# Tuning a nanobody against the anti-sigma F factor antagonist

Target, the anti-sigma F factor antagonist: MHFNFVIKKNTLIVKIVGELDHHSAGELREQLDSKIITEGISNLVFDLSDLVFMDSSGIGVIIGRYKLIKSLGGEVYIVSTSKNVDKLLSLSGIPDIIKVTKTYEETE

Starting nanobody, numbered sequentially along the chain: QVQLQESGGGLVQAGGSLRLSCVASGRPVSSLLMVWFRQAPGKERKFVAAIAEDWDSTAESVKGRFTISRDNAKNTVHLQMNSLKPEDTAVYYCHSRERYSRAQYWGKGTQVTVSS

Structure prediction before any mutation:
């Protein structure tokens, strides 16, 4: 797994590639929390278009950052163009609380 | 204006425990994101733990050993540090951030030294 960040004003975009599971979730969680806190981030975009696999640890990272951003008065979005990711998300219940879109423009 | 004052640092042997406190003034801690950072000599500041309403997070390197908590009545945030290791030696900083305004506040820090 690897990931990269893009900051646009007070929005942090994280692109995640590969597998988000119990082995990889801890590093992502720590770096997300550090970035959100130190860079004055209020809004968060998860780009999951190239995510291959996600388990309950990965779901926990997403939900935990949702709670953090909401406590700051901001919004969280998921961007995905992958049908496999759409299926993973629907089984998780995440779309019930986080808006899933196909483009970054829909997060603005 | 938010002012932050840390306390509870000191010298402790490896395996020991310390409890850090950060007292806030100016705003209720319940309305703030409250954070502990630490900085070892010659290193960058690193995230340790954070707490907000209905949420908390702890860095992977200290998970299971450190616990963050909040006492709204005393306007204080605590960091309970157990099973301390020499690598936990650092200056620990309290940090807070206001909702919506992005205003940030830092304490002066408290030294924690863990001897082997």

All structures and binding effects below are computed estimates that would need confirming by experiment.

## 1. Ser57→Ala

The first mutation, Ser57→Ala in the nanobody's CDR2 loop, was predicted to be damaging relative to the starting design, which remained the reference (the best design so far). Alanine lacks serine's hydroxyl and cannot form side-chain hydrogen bonds. Neither design could be placed reliably on the target, however, so the loss could not be traced to a contact.

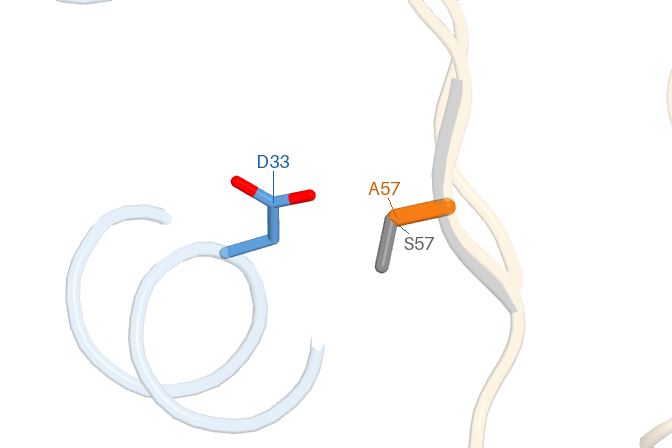
Ser57→Ala near target Asp33, with the old binder laid onto the new pose, the old side chain in gray, the new one in orange and the target in blue. Only one of the repeated predictions is pictured each time, with dashes for its possible hydrogen bonds; the description keeps to bonds found in a majority of the models.

## 2. Trp55→Leu

With Trp55→Leu, also in CDR2, predicted affinity decreased. Leucine kept the position hydrophobic but gave up a broad aromatic ring and its hydrogen-bond donor. Either might have mattered, although the binding geometry was uncertain both before and after.

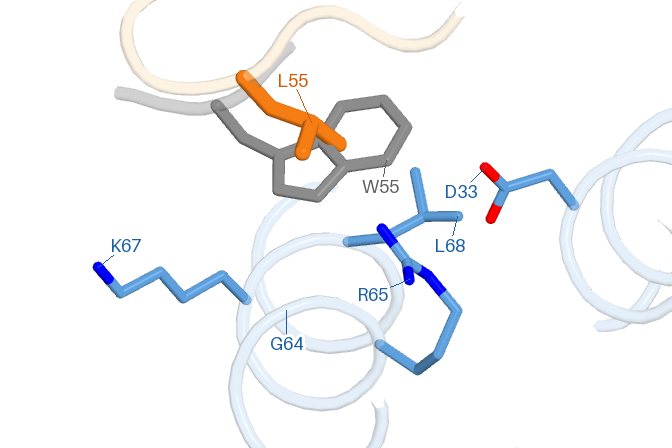
Trp55→Leu with target Asp33, Gly64, Arg65, Lys67 and Leu68.

## 3. Tyr100→Arg

In CDR3, Tyr100→Arg was predicted to be tolerated, with no real gain, and was not kept. The arginine found no lasting partner on the target, which may explain why the added positive charge achieved so little.

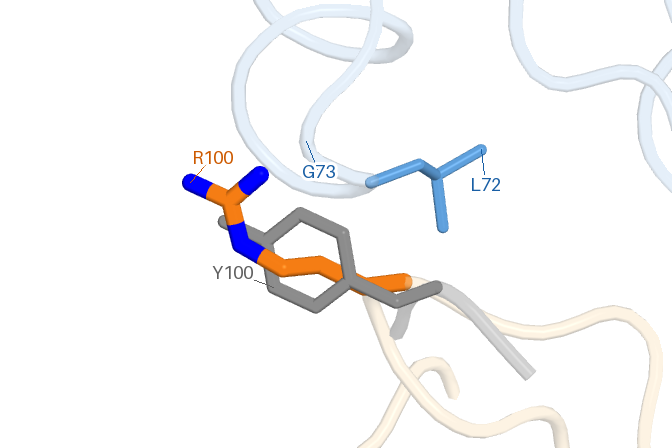
Tyr100→Arg beside target Leu72 and Gly73.

## 4. Ser57→Arg

The CDR2 mutant Ser57→Arg underperformed the reference in silico. It had no dependable placement on the target from which to read a cause. Since a smaller side chain and a much larger, charged one had both lost ground, serine's compact, polar character seemed to suit the position.

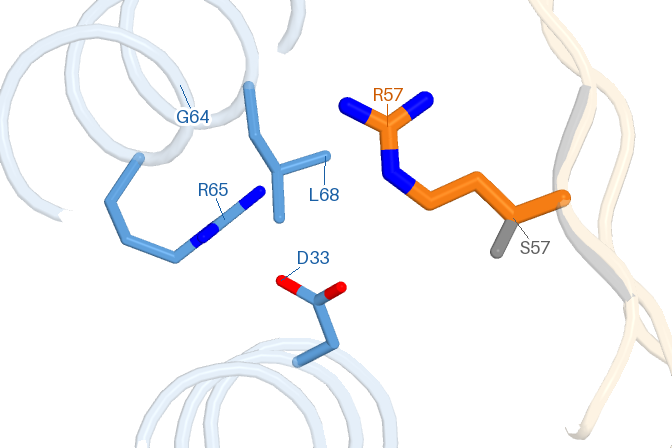
Ser57→Arg with target Asp33, Gly64, Arg65 and Leu68, the old binder superimposed on the new pose.

## 5. Val35→Leu and Glu53→Asn

Pairing Val35→Leu in CDR1 with Glu53→Asn in CDR2 made the nanobody less likely to bind, by the model. One mutation enlarged a hydrophobic side chain, while the other replaced an acid with a shorter, neutral amide. The complex remained poorly defined, and the two effects could not be separated.

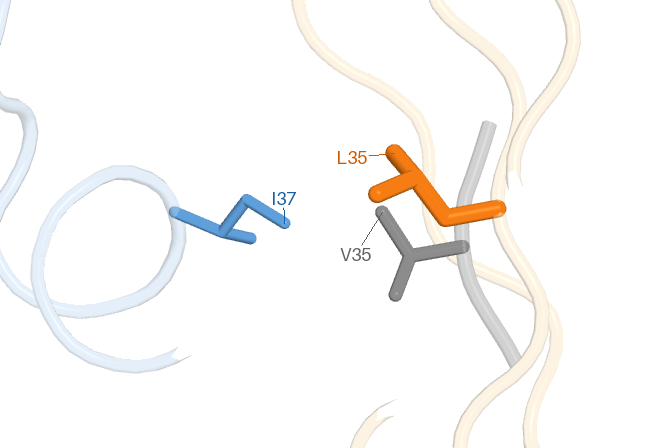
Val35→Leu next to target Ile37.

## 6. Leu33→Asn

Leu33→Asn in CDR1 was predicted to be harmful. Asparagine is close to leucine in size, but its polar amide is costly to bury without hydrogen-bond partners. That is only a possible reason, as neither version gave a trustworthy picture of the interface.

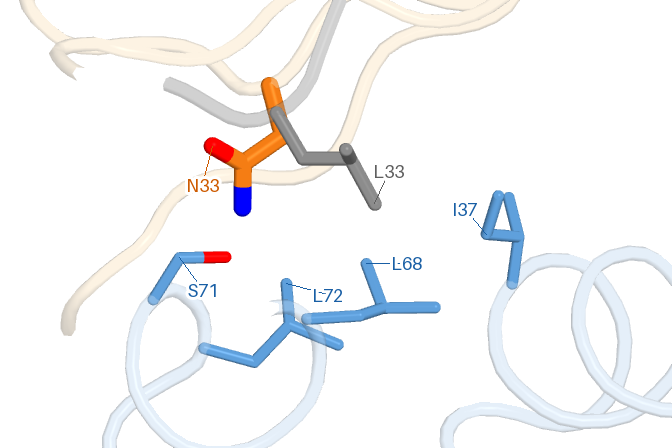
Leu33→Asn with target Ile37, Leu68, Ser71 and Leu72.

## 7. Arg97→Tyr

Predicted affinity fell with Arg97→Tyr in CDR3. The mutation exchanged a flexible, positively charged side chain rich in hydrogen-bond donors for a neutral aromatic one. With the nanobody's position still unresolved, no particular interaction could account for the drop.

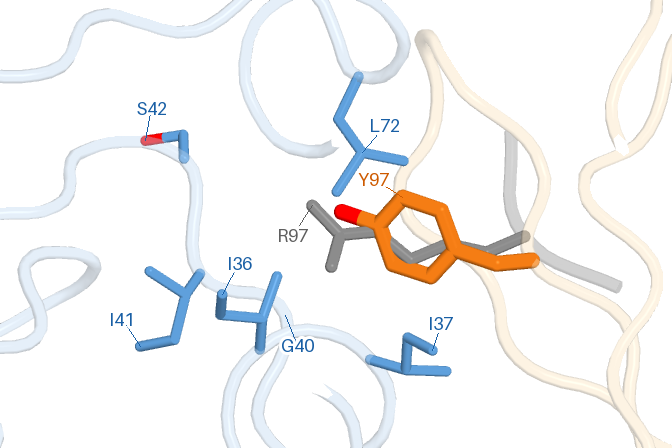
Arg97→Tyr among target Ile36, Ile37, Gly40, Ile41, Ser42 and Leu72.

## 8. Glu53→Gly

The CDR2 mutation Glu53→Gly was predicted to be harmless but brought no clear benefit, so the starting design stayed the reference. The binding mode was still uncertain. That the whole side chain could be removed suggested the glutamate contributed little in this background.

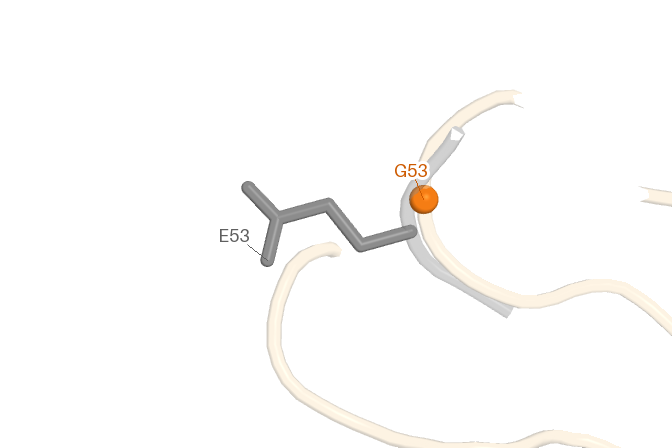
Glu53→Gly, with no target residue near enough to draw.

## 9. Ala52→Leu

With Ala52→Leu in CDR2, predicted affinity increased greatly, and this mutant became the reference. Whereas the alanine version had no well-defined place on the target, the new Leu52 rested against target Ser71 and Leu72, at the end of a helix.

Leucine reaches farther than alanine and offers more nonpolar surface. It plausibly supplied a hydrophobic foothold against target Leu72 that helped the rest of the nanobody settle into one orientation.

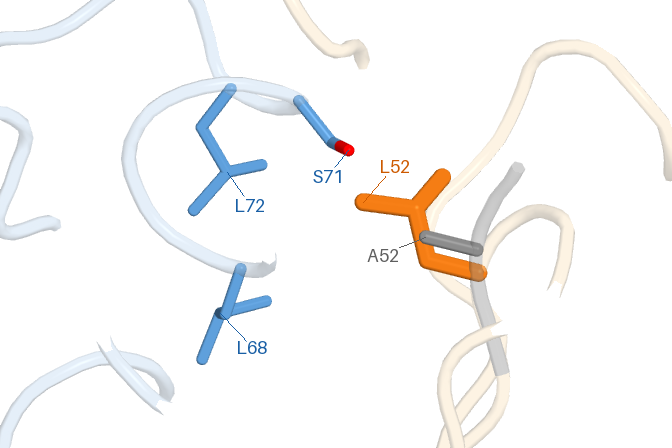
Ala52→Leu with target Leu68, Ser71 and Leu72.

## 10. Arg99→Ser

Made on the new Leu52 reference, Arg99→Ser in CDR3 was predicted to be damaging. Arg99 had donated a hydrogen bond to the backbone of target Ser71, whereas the serine lay against target Leu72. A small polar side chain may have offered that hydrophobic neighbour too little to make up for the lost bond.

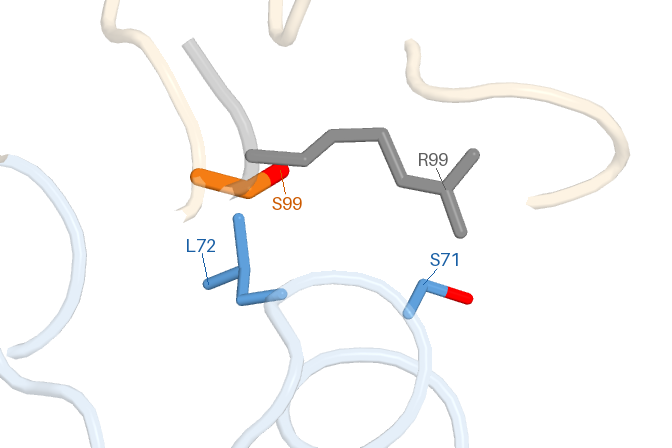
Arg99→Ser beside target Ser71 and Leu72.

## 11. Arg97→Tyr

Arg97→Tyr came up again, now alongside Leu52, and underperformed badly in silico. In the reference, this CDR3 arginine hydrogen-bonded to the backbone of target Ile36 and Ile41 and also to target Ser42, while leaning on target Gly40 and Leu72. With tyrosine, the nanobody no longer had a reliable placement.

This part of the target is where a helix runs into a loop, and such places often leave backbone carbonyls available. Arginine can donate hydrogen bonds to several at once, a role that tyrosine's hydroxyl probably could not fill.

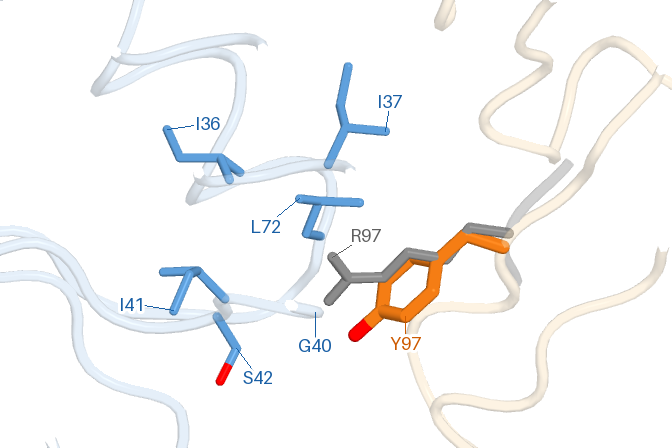
Arg97→Tyr with target Ile36, Ile37, Gly40, Ile41, Ser42 and Leu72.

## 12. Arg99→Leu

By the model, the CDR3 mutant Arg99→Leu was far less likely to bind. The hydrogen bond to the backbone of target Ser71 disappeared, and leucine only grazed that residue and its neighbour Leu72. Hydrophobicity alone was apparently not enough here, perhaps because the branched side chain could not fit closely against the surface.

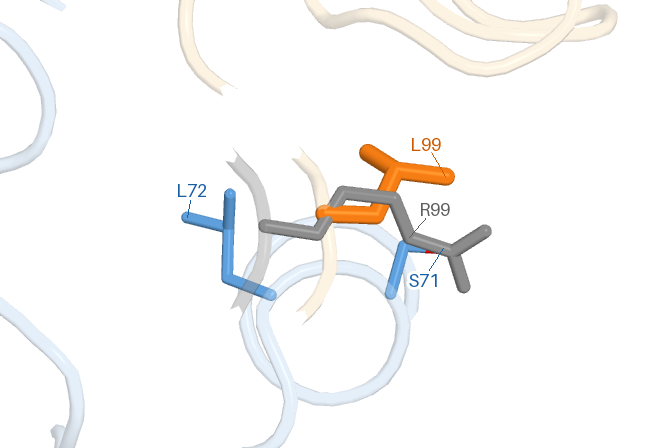
Arg99→Leu near target Ser71 and Leu72.

## 13. Arg97→Tyr and Tyr100→Pro

The CDR3 double mutation Arg97→Tyr and Tyr100→Pro was predicted to be very harmful. In the reference, Arg97 had bonded to the backbone of target Ile36 and Ile41, and Tyr100 had sat against target Gly73. The mutant yielded no convincing complex. Because Arg97→Tyr alone had already caused a large predicted loss, the result said little about the proline.

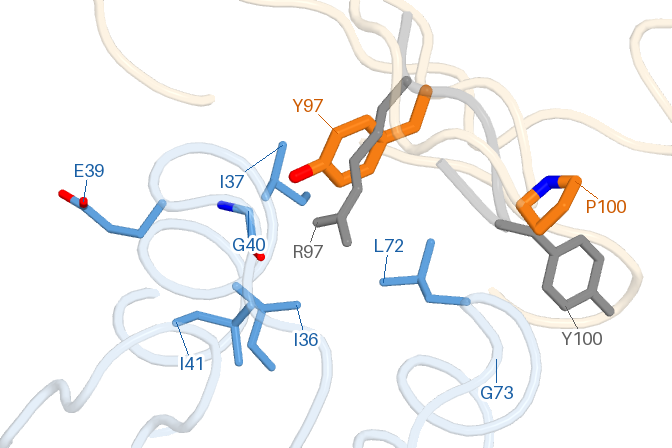
Arg97→Tyr and Tyr100→Pro with target Ile36, Ile37, Glu39, Gly40, Ile41, Leu72 and Gly73.

## 14. Leu33→Ala

Leu33→Ala in CDR1 outperformed the reference in silico and was carried forward with Leu52. Leu33 had touched target Ile37, while the alanine made no consistent contact.

The changes spread across the interface. Nanobody Phe37 and Phe47 also left target Ile37, and nanobody Glu60 lost a backbone hydrogen bond with target Glu30. In return, nanobody Phe47 met target Glu30, nanobody Arg97 reached target Ile37, and nanobody Arg102 settled against target Gly40. Trimming the side chain may have let the nanobody seat itself more comfortably. The asparagine tried in the starting design would have freed less room while adding polarity.

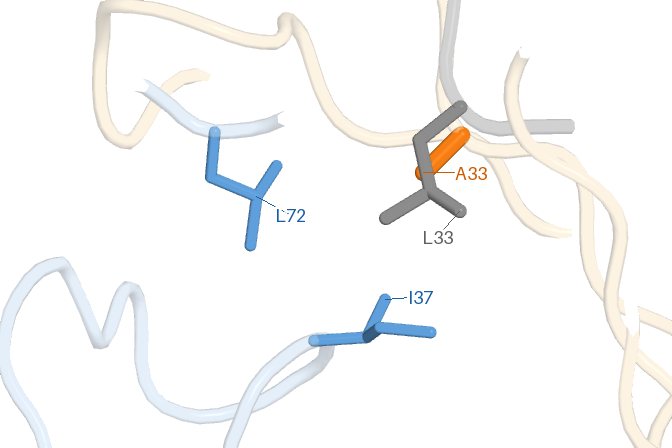
Leu33→Ala with target Ile37 and Leu72.

## 15. Ser57→Thr

Predicted affinity dropped sharply with Ser57→Thr in CDR2. The reference serine formed a hydrogen bond with target Asp33, but the threonine mutant could not be positioned with any certainty.

Threonine keeps the hydroxyl and adds a methyl group, which may have crowded the site or turned the hydroxyl away from its partner. Together with the alanine and arginine results, this suggested that the position needed both a hydroxyl and very little bulk.

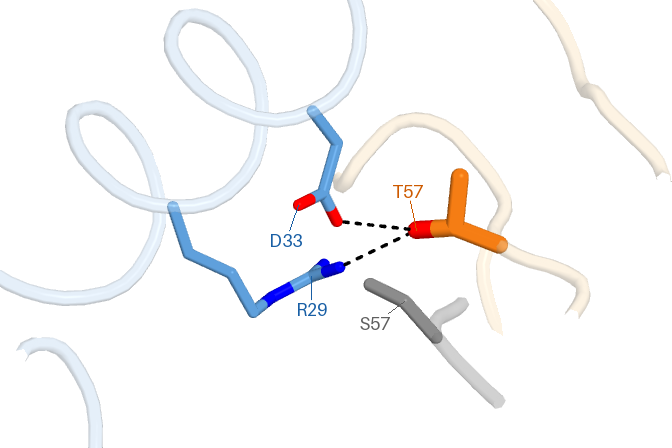
Ser57→Thr near target Arg29 and Asp33.

## 16. Arg102→Ser

Arg102→Ser in CDR3 left predicted affinity essentially unchanged, and the reference kept its arginine. The long side chain had rested on target Gly40, which serine only brushed. That contact therefore seemed peripheral, a reminder that a residue can touch the target without contributing much.

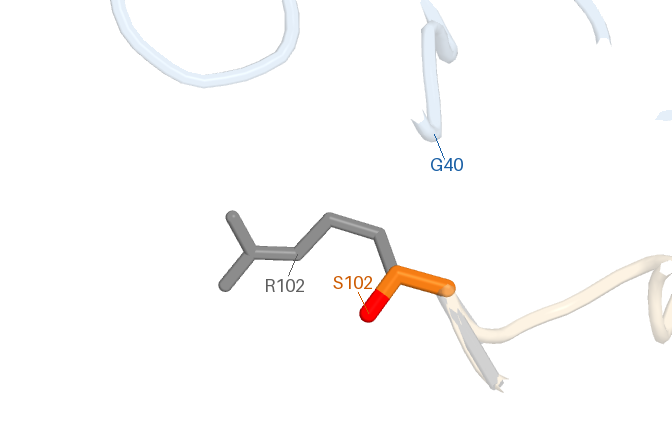
Arg102→Ser beside target Gly40.

## 17. Asp56→Glu and Arg99→Pro

Combining Asp56→Glu in CDR2 with Arg99→Pro in CDR3 was predicted to be advantageous, and both mutations joined the reference. Position 56 had no persistent target contact with either acid. At position 99, the hydrogen bond to the backbone of target Ser71 gave way to proline packing against target Leu72.

Nearby, nanobody Arg97 gained a hydrogen bond to the backbone of target Ile37, and nanobody Tyr100 traded its packing against target Leu72 for a backbone-to-backbone hydrogen bond with that residue. Proline restricts the main chain, so it may have held CDR3 in a favorable shape in a way that serine and leucine had not. Neither mutation was tested alone, however, so the gain belonged to the pair.

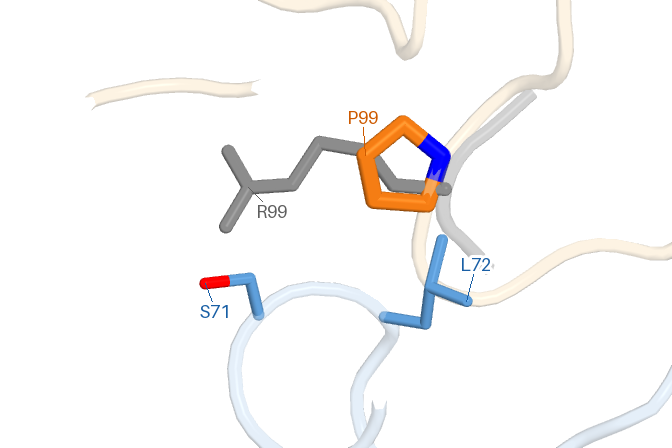
Arg99→Pro with target Ser71 and Leu72.

## 18. Asp54→Glu

The CDR2 mutant Asp54→Glu performed on a par with the reference in silico and was not adopted. Neither side chain engaged the target in a sustained way. Lengthening it while keeping the negative charge presumably left the interface much as it had been.

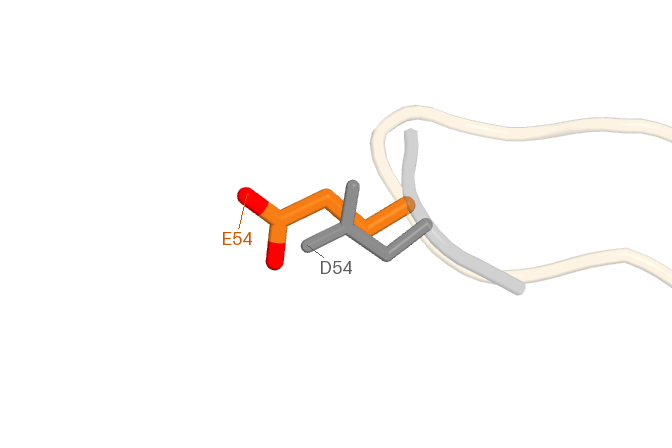
Asp54→Glu, with no target residue close enough to be shown.

## 19. Ser57→Asp and Arg97→Gln

Together, Ser57→Asp in CDR2 and Arg97→Gln in CDR3 made binding far less likely, by the model. In the reference, Ser57 had bonded to target Asp33, while Arg97 had bonded to the backbone of target Ile36, Ile37 and Ile41 and lain against target Ile37, Gly40 and Leu72. The mutant had no settled binding mode.

Aspartate would put a negative charge beside target Asp33, and glutamine is shorter than arginine, neutral and poorer in donors. Either mutation, or both, could have caused the loss.

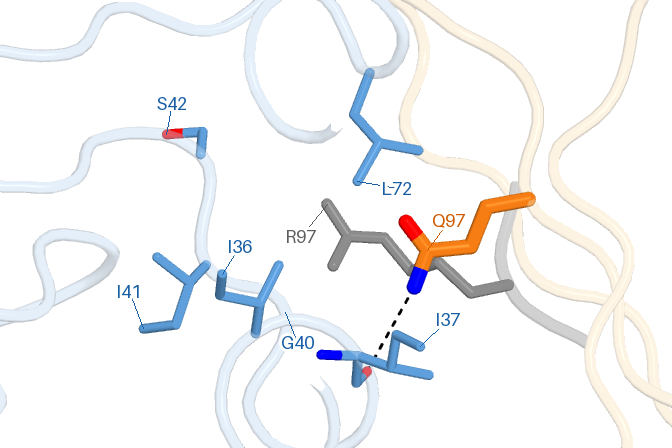
Arg97→Gln among target Ile36, Ile37, Gly40, Ile41, Ser42 and Leu72.

## The resulting design

The best design was mutant 17, which carried Leu33→Ala, Ala52→Leu, Asp56→Glu and Arg99→Pro. It far outperformed the starting nanobody in silico and had a confidently modelled interface.

Its sequence: QVQLQESGGGLVQAGGSLRLSCVASGRPVSSLAMVWFRQAPGKERKFVAAILEDWESTAESVKGRFTISRDNAKNTVHLQMNSLKPEDTAVYYCHSREPYSRAQYWGKGTQVTVSS

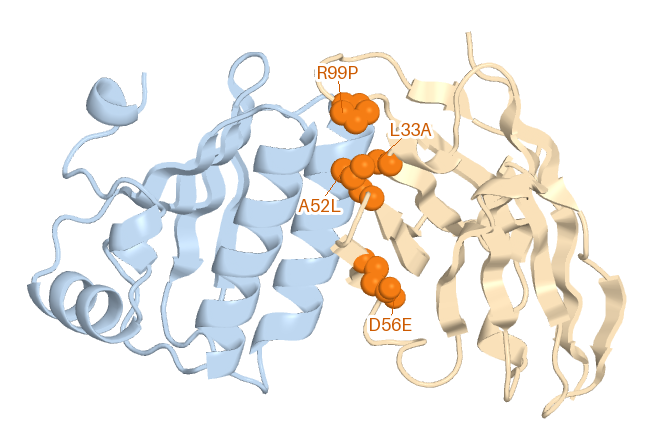
The whole final complex, with the target in pale blue, the nanobody in pale orange and the side chains that differ from the start as orange spheres.

## What this target wants from a binder

The predictions favored a binder that spanned two helical stretches of the target, around Arg29 to Thr38 and Gly64 to Leu72, and reached the loops just beyond them. The clearest preferences were for leucine at nanobody position 52 to cover target Ser71 and Leu72, a compact serine at 57 to hydrogen-bond with target Asp33, and arginine at 97 to engage the backbone of target Ile36, Ile37 and Ile41. The model also preferred a small alanine at nanobody position 33, and proline at 99 when introduced with glutamate at 56.

Other modelled contacts were less thoroughly tested. Nanobody Trp55 lay against target Asp33 and Leu68 and bonded to the backbone of target Gly64, which argues for keeping a large aromatic side chain with a donor. Nanobody Val35 covered target Ile37, while the framework aromatics Phe37 and Trp106 met target Thr38, and framework Phe47 lay along target Glu30, Asp33 and Ser34. Nanobody Glu60 formed a salt bridge with target Arg29, although nanobody Lys63 put a positive charge near that same arginine. Nanobody positions 53, 54, 100 and 102 each tolerated the single mutation tried there, though 53 and 100 were tested alone only before the interface took shape.

The predictions argue against replacing nanobody Arg97 or Ser57, even with something as similar to serine as threonine. They also disfavor leucine at 55, asparagine at 33, and serine or leucine at 99. Overall, they favor close nonpolar packing around target Leu72, supported by well-placed hydrogen bonds to the target's Asp33 and exposed backbone.